# Designing a minibinder for a LamG-like jellyroll protein

The target is a bacterial LamG-like jellyroll fold domain-containing protein.

Target sequence: MDETFGTTMHDSSGKGNDGTMNNVVTSGGGFVFDGSSSYVIVPNSPTLNPGTSNFSYTVQVQTNVMPASGKDYDLMRKGLSTTSGGEFKVEIEYSGGIGRALCVIKDGGGKSGSVTGTTNVVDGALHTITCTKKSDRVVLKIDSLDARKKYVTLGKISNTAPLLIGARTSTVRDSTNDWYAGTIRSAGLSVG

Starting binder: LPFPDGDLFGRPPHPGLASVNVAKLSPEAFRIMFNSLKMLGDEEAAAELRRRFEAAERRKAAQ

Every structure and binding outcome here is a computed prediction, with no experimental measurement behind it.

## The central loop and first helix

When you put V20L/L25A into the binder, predicted affinity falls. Binder V20 lies in a loop against target N23, V24 and V25; leucine loses V24, while alanine at 25 gives up a faint contact with target D34. The binder shifts and its first helix sheds contacts, perhaps because the longer leucine fits poorly. The starting sequence remains the baseline, the design to beat.

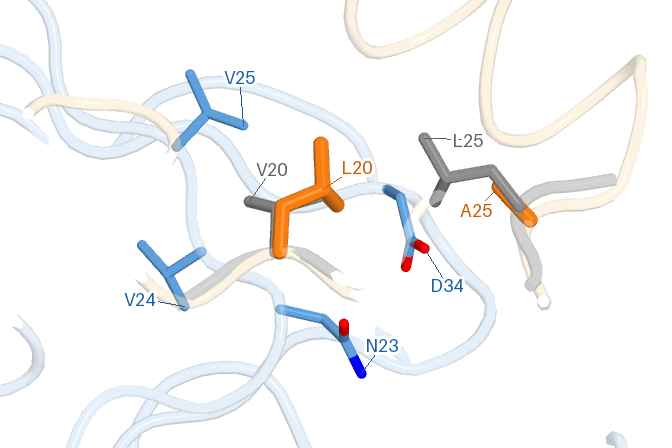
V20L/L25A near target N23, V24, V25 and D34, with old side chains gray, new ones orange and target residues blue. Throughout, dashed lines are the polar contacts of just the one model drawn; only those that persist from model to model count as bonds in the text.

In the next design, M33L/D42H makes the binder stickier in the prediction. On the first helix, L33 keeps methionine's contacts with target V25, V32 and D34 and adds F33, plausibly suiting this largely hydrophobic patch. Loop residue H42 preserves the hydrogen bond to target S27 and also reaches G28. The pose shifts, and both substitutions enter the baseline.

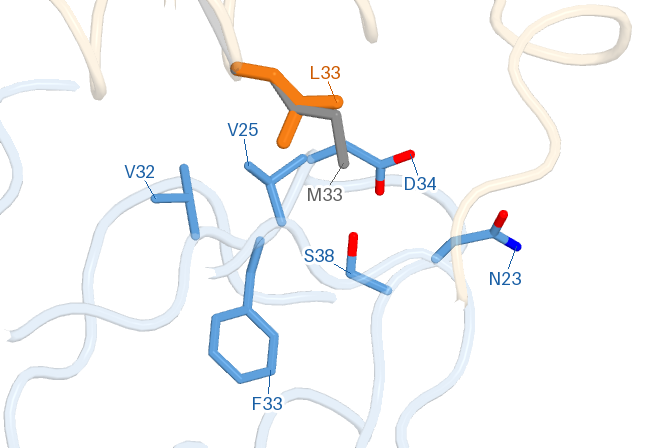
M33L beside target V25, V32, F33 and D34.

The binder receives S19G/I32T/L33R, and predicted binding declines sharply. Binder S19 had hydrogen-bonded to target N23 and V24, while I32 rested on target D34 and A181. Now no reliable pose emerges. Losing serine's hydroxyl or pushing a charge into the hydrophobic patch could each be responsible.

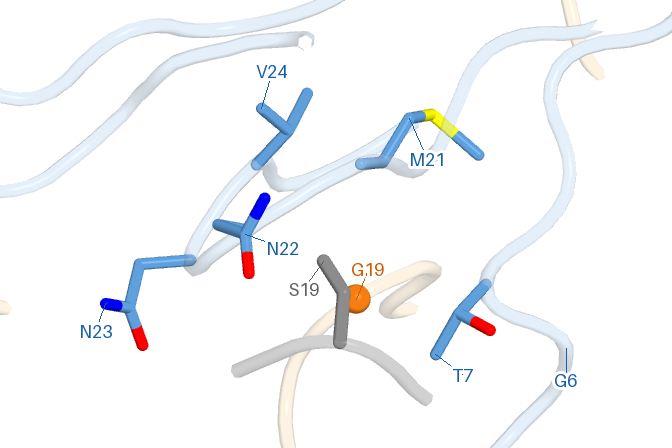
S19G near target T7, M21, N23 and V24.

## The N-terminal segment and the surface around target V25

With D5E/F9M/E48R, expected affinity drops. On the binder's strand, F9 had no stable contact, whereas methionine nestles among target M9, F31, F33 and I184 and pairs its backbone with A187. Binder position 5 stays off the target, and R48 only grazes the target's N-terminus. These added contacts do not explain the decline.

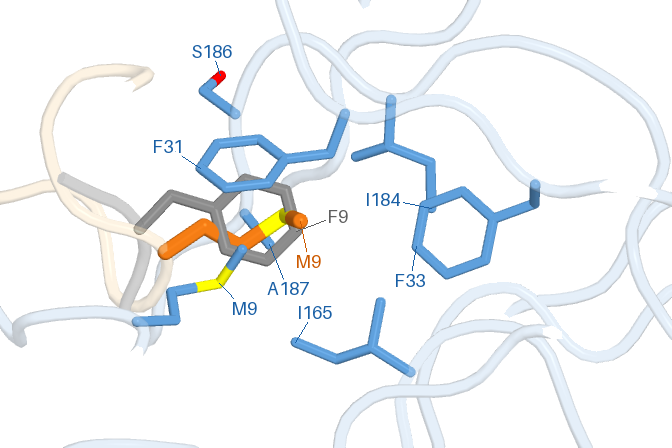
Binder F9M among target M9, F31, F33, I184 and A187.

P12L/L37F renders the modelled binder much less sticky. Binder L37 touched target V25; phenylalanine also reaches S27 and V32, while loop residue L12 merely brushes target T8. The binder moves, and its L17, A18 and S19 lose packing. The bulky ring may displace that loop, although removing proline could also matter.

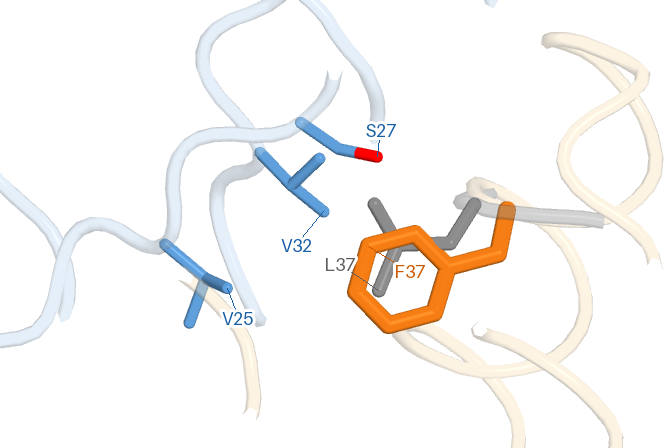
L37F against target V25, S27 and V32.

Making the substitutions H14Q/H42D leaves predicted binding about the same. Binder Q14 replaces light contacts with a backbone hydrogen bond to target T26. D42 loses histidine's packing but still bonds to target S27, suggesting that either residue can serve there. The baseline stays.

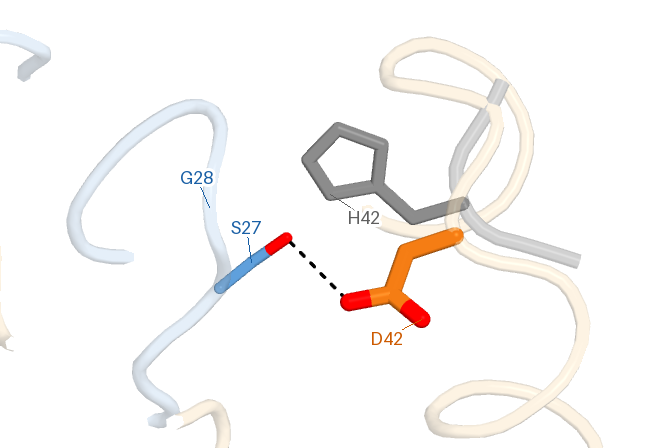
H42D beside target S27 and G28.

When you introduce P13Q/L17I, computed affinity falls steeply. Binder L17 lay against target V25, P13 had no lasting contact, and the new design cannot be placed with confidence. Isoleucine branches closer to the backbone and glutamine is more flexible than proline, so either might disturb the loop's shape.

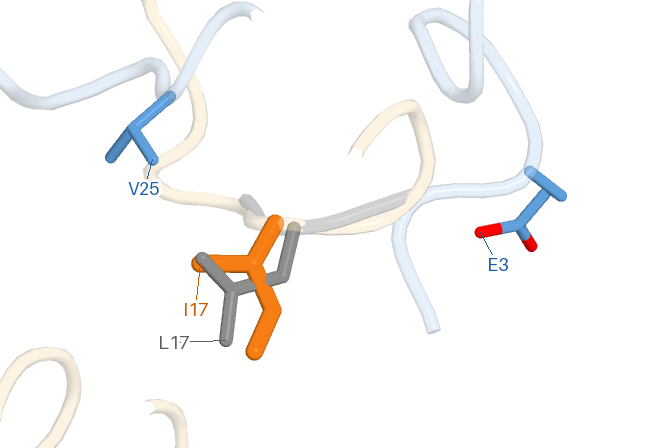
L17I near target E3 and V25.

G10A/P13S/H42D makes the binder stickier in the model. Where glycine made no stable contact, binder A10 touches target M9 and F31 and pairs its backbone with A187. The pose shifts, bringing binder F3 onto target S56, Y57 and S190. Binder S13 stays free, and D42 keeps the bond to target S27.

Alanine may steady the strand, but its effect is not isolated. All three substitutions join the baseline, so proline at 13 is evidently dispensable in this setting.

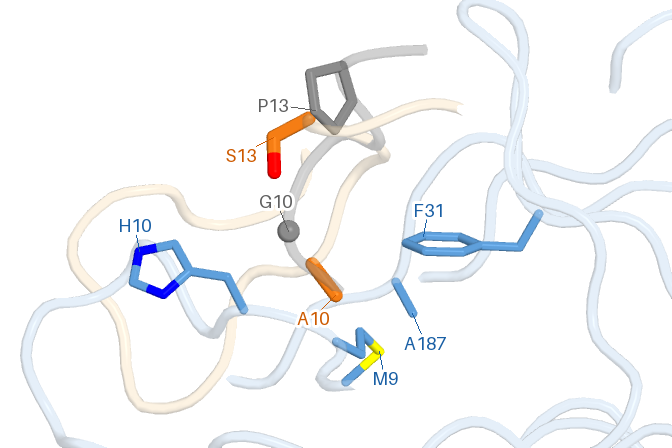
G10A/P13S near target M9, H10, F31 and A187, with the old binder laid onto the new pose.

## The helices and neighboring strand and loops

The next change is N21R/L37T, and predicted binding barely moves. Binder position 21 bonds to target N23 through its backbone, which arginine can do too. T37 only skims target V25, where leucine packed, but new contacts from binder P12 and L40 may compensate. Neither substitution is kept.

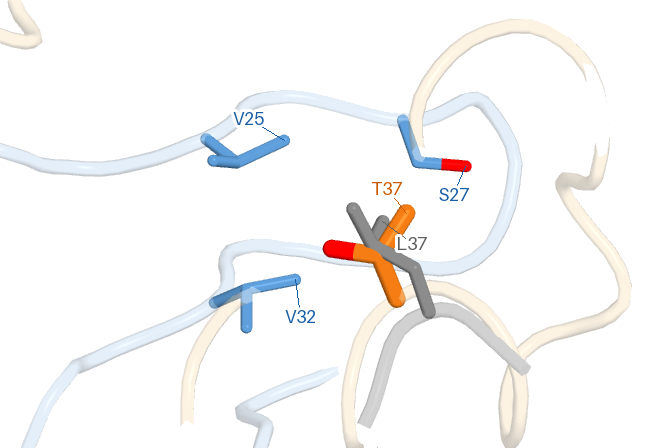
L37T near target V25, S27 and V32.

When you add H14E/A45L, predicted affinity rises. On the second helix, A45 had no steady partner, whereas leucine reaches target V25 and S27. Binder E14 loses histidine's backbone hydrogen bond to target T26. Extra hydrophobic coverage of V25 seems the likelier benefit, though the substitutions arrive together and both are carried forward.

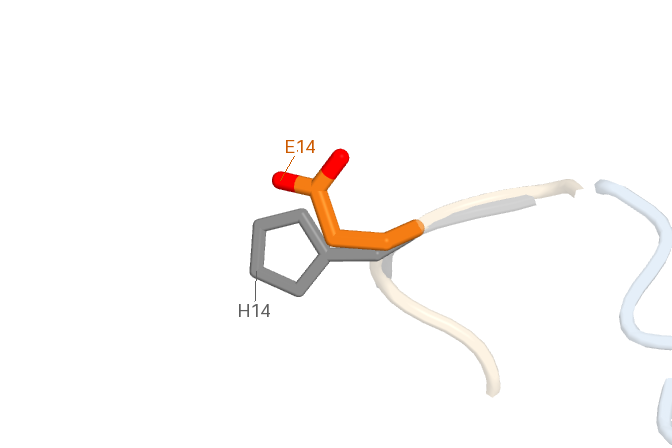
H14E, with no target residue close enough to be drawn.

A10R/M39Q leaves the binder less sticky in the prediction. Binder R10 loses alanine's packing on target M9 and its backbone pairing with A187, and the neighboring strand residues change partners. Arginine may be too large here. On the first helix, Q39 keeps target Q62 but trades packing on N64 and G124 for a hydrogen bond to G124.

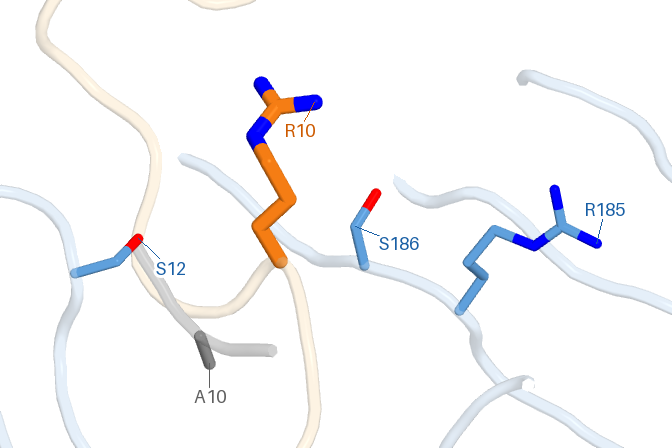
A10R near target S12, R185 and S186, with the old binder laid onto the new pose.

The binder takes F9T/V22N/R59I, with essentially no change in expected binding. Binder T9 retains phenylalanine's backbone hydrogen bonds to target D11 and S12, suggesting that the ring matters little in this pose. Positions 22 and 59 have no stable target contact before or after. The baseline stands.

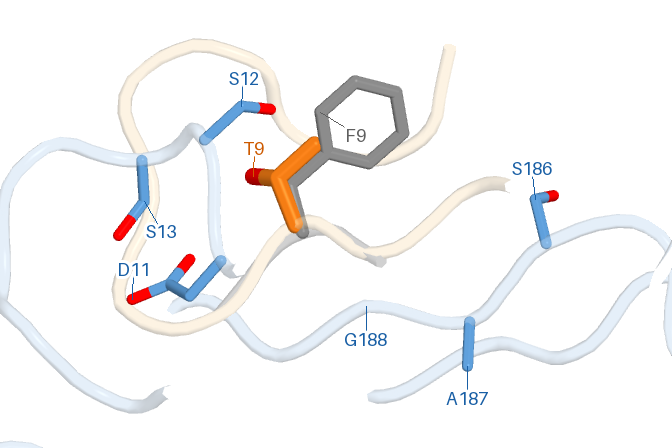
F9T beside target D11, S12 and S13.

With R11E/I32T/L33M in the binder, computed affinity holds. Binder R11 sat loosely near the like-charged target R185, and glutamate forms a salt bridge with it. T32 keeps isoleucine's contacts with target D34 and A181, while M33 loses target F33. A gain and a loss may cancel, and nothing is carried forward.

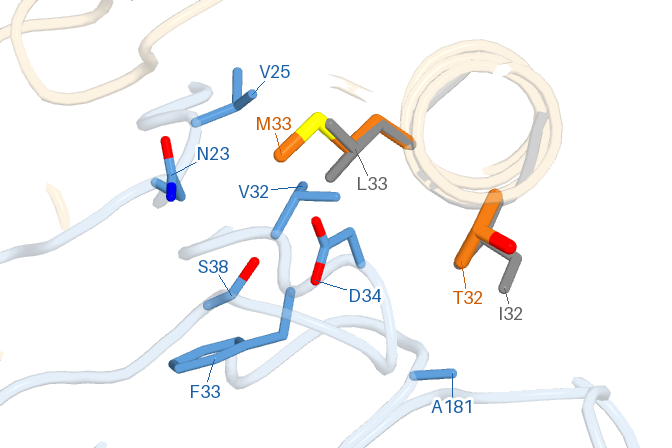
I32T/L33M near target V25, V32, F33, D34 and A181.

L45M/R52N makes the modelled binder about as sticky as the baseline, which is retained. Methionine loses leucine's contact with target S27 but still covers V25, consistent with hydrophobic reach being what matters. Binder position 52, farther along the second helix, engages the target in neither form.

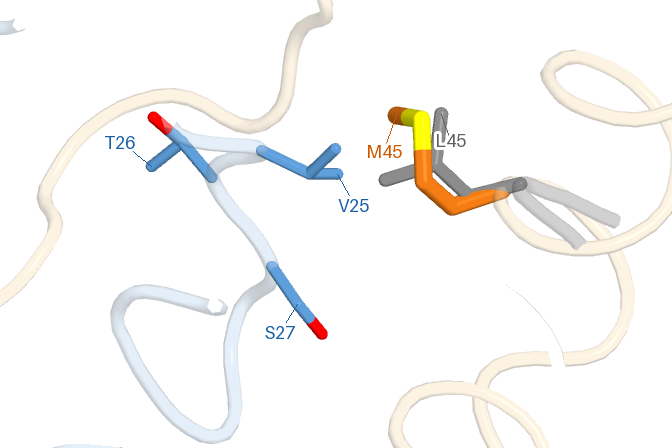
L45M beside target V25, T26 and S27.

## The N-terminal segment along target L189

After the change P2N/G6T, predicted binding declines. Binder N2 loses proline's packing on target S186. T6 pairs its backbone with target L189, whereas glycine bonded to K15, and binder F3 comes away from target S56, Y57 and G188. The new bond may come at the cost of misaligning this segment.

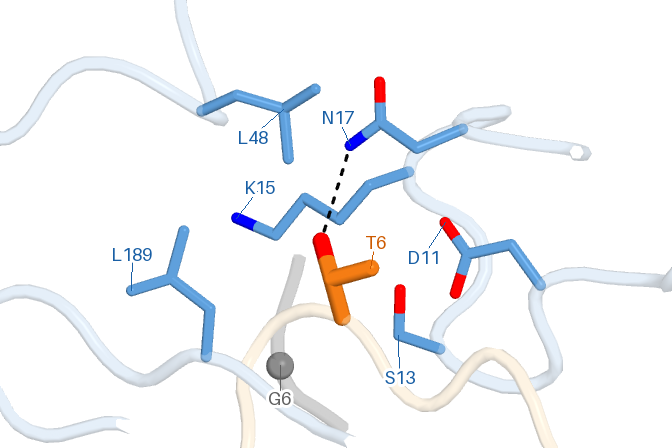
G6T near target K15, N17 and L189, with the old binder laid onto the new pose.

When you put in L8T/L33M, expected affinity falls. Binder L8 rested against target D11, N17 and L163 and paired with the L189 backbone. Threonine bonds instead to target D11 and S12, while binder F9 takes over some of leucine's contacts, suggesting that the strand slips. M33 again loses target F33, but its earlier tolerance points tentatively to L8T.

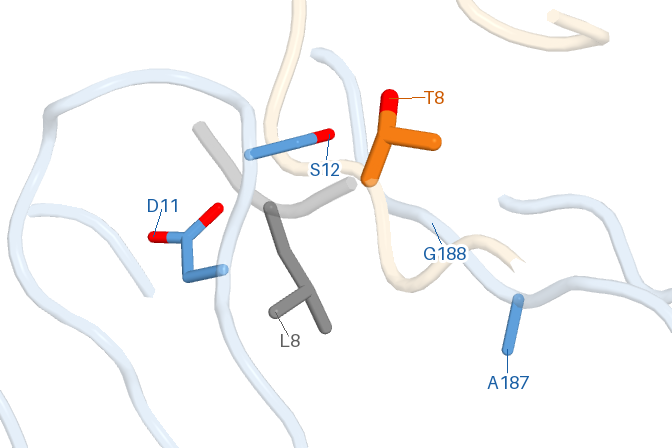
L8T near target D11, S12, A187 and G188, with the old binder laid onto the new pose.

D7N/P12E/D42Q renders the binder less sticky in the model. Neutral N7 keeps the backbone pairing with target L189 but loses aspartate's salt bridge to K15. Binder E12 stays on target G30 and F31 while exchanging S27 for T26, and Q42 now bonds to the backbone of target S27. Binder M39 also loses contacts, so no single cause stands out.

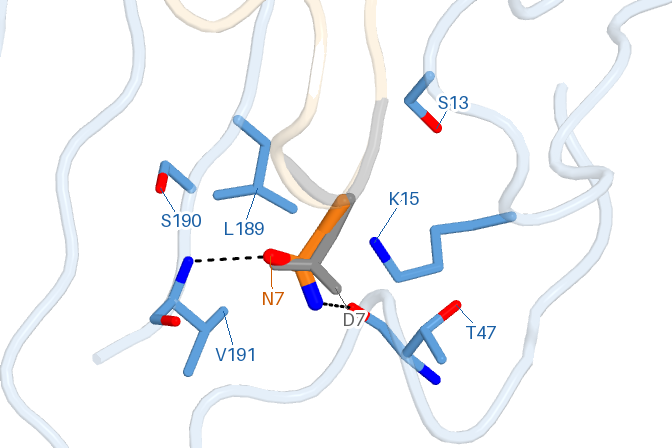
D7N near target K15, T47, L189 and V191.

The substitutions D7S/P15T bring no real change in predicted binding and are not kept. Binder S7 also lacks the salt bridge, yet holds the pairing with target L189, and T15 packs against target T26 and S27, which proline only brushed. Losing the charge at 7 therefore seems tolerable, or at least open to compensation.

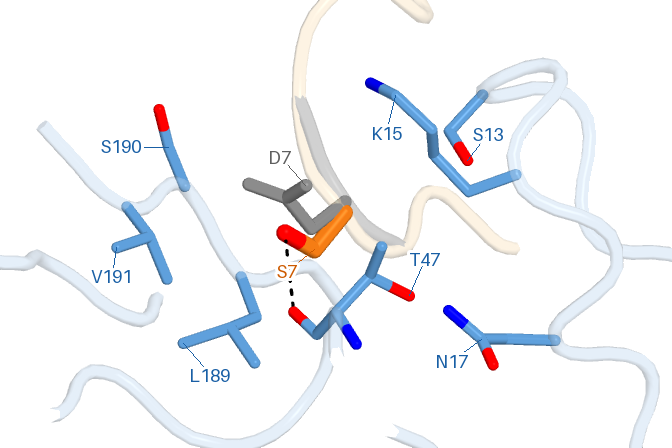
D7S near target S13, K15, N17, T47 and L189.

## The whole interface

The best design carries G10A/P13S/H14E/M33L/A45L, with position 42 back at its original aspartate. It is predicted to bind far better than the starting binder, and its interface is modelled with confidence.

Final binder: LPFPDGDLFARPSEPGLASVNVAKLSPEAFRILFNSLKMLGDEELAAELRRRFEAAERRKAAQ

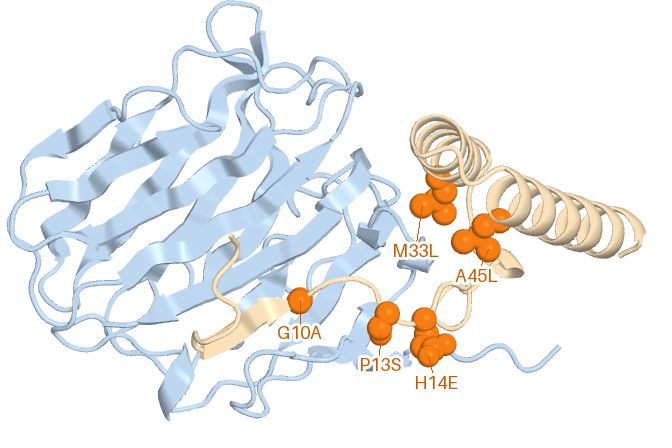
The final complex, with the target pale blue, the binder pale orange and side chains that differ from the start as orange spheres.

The predictions favor a binder whose strand, at positions 7 to 10, pairs its backbone with target L189, S12 and A187. The preferred strand has a hydrophobic leucine at 8 and a small alanine at 10, preceded by P2, an aromatic F3 and a flexible G6. Positions 7 and 9 can accept serine and threonine, respectively, with their backbone pairing intact.

They also favor aliphatic side chains around target V25, supplied by binder L17, V20, L33, L37 and L45, with methionine an apparent alternative at 45. Polar binder residues border this patch: S19 bonds to target N23 and V24, and aspartate or histidine at 42 bonds to target S27.

Because substitutions come in groups, the warnings are inferences. The predictions disfavor designs with arginine at binder 10 or 33, threonine at 6 or 8, an aromatic ring at 37, or altered loop side chains at 17, 19 and 20. They lean toward added packing that leaves both the strand pairing and the central loop in place.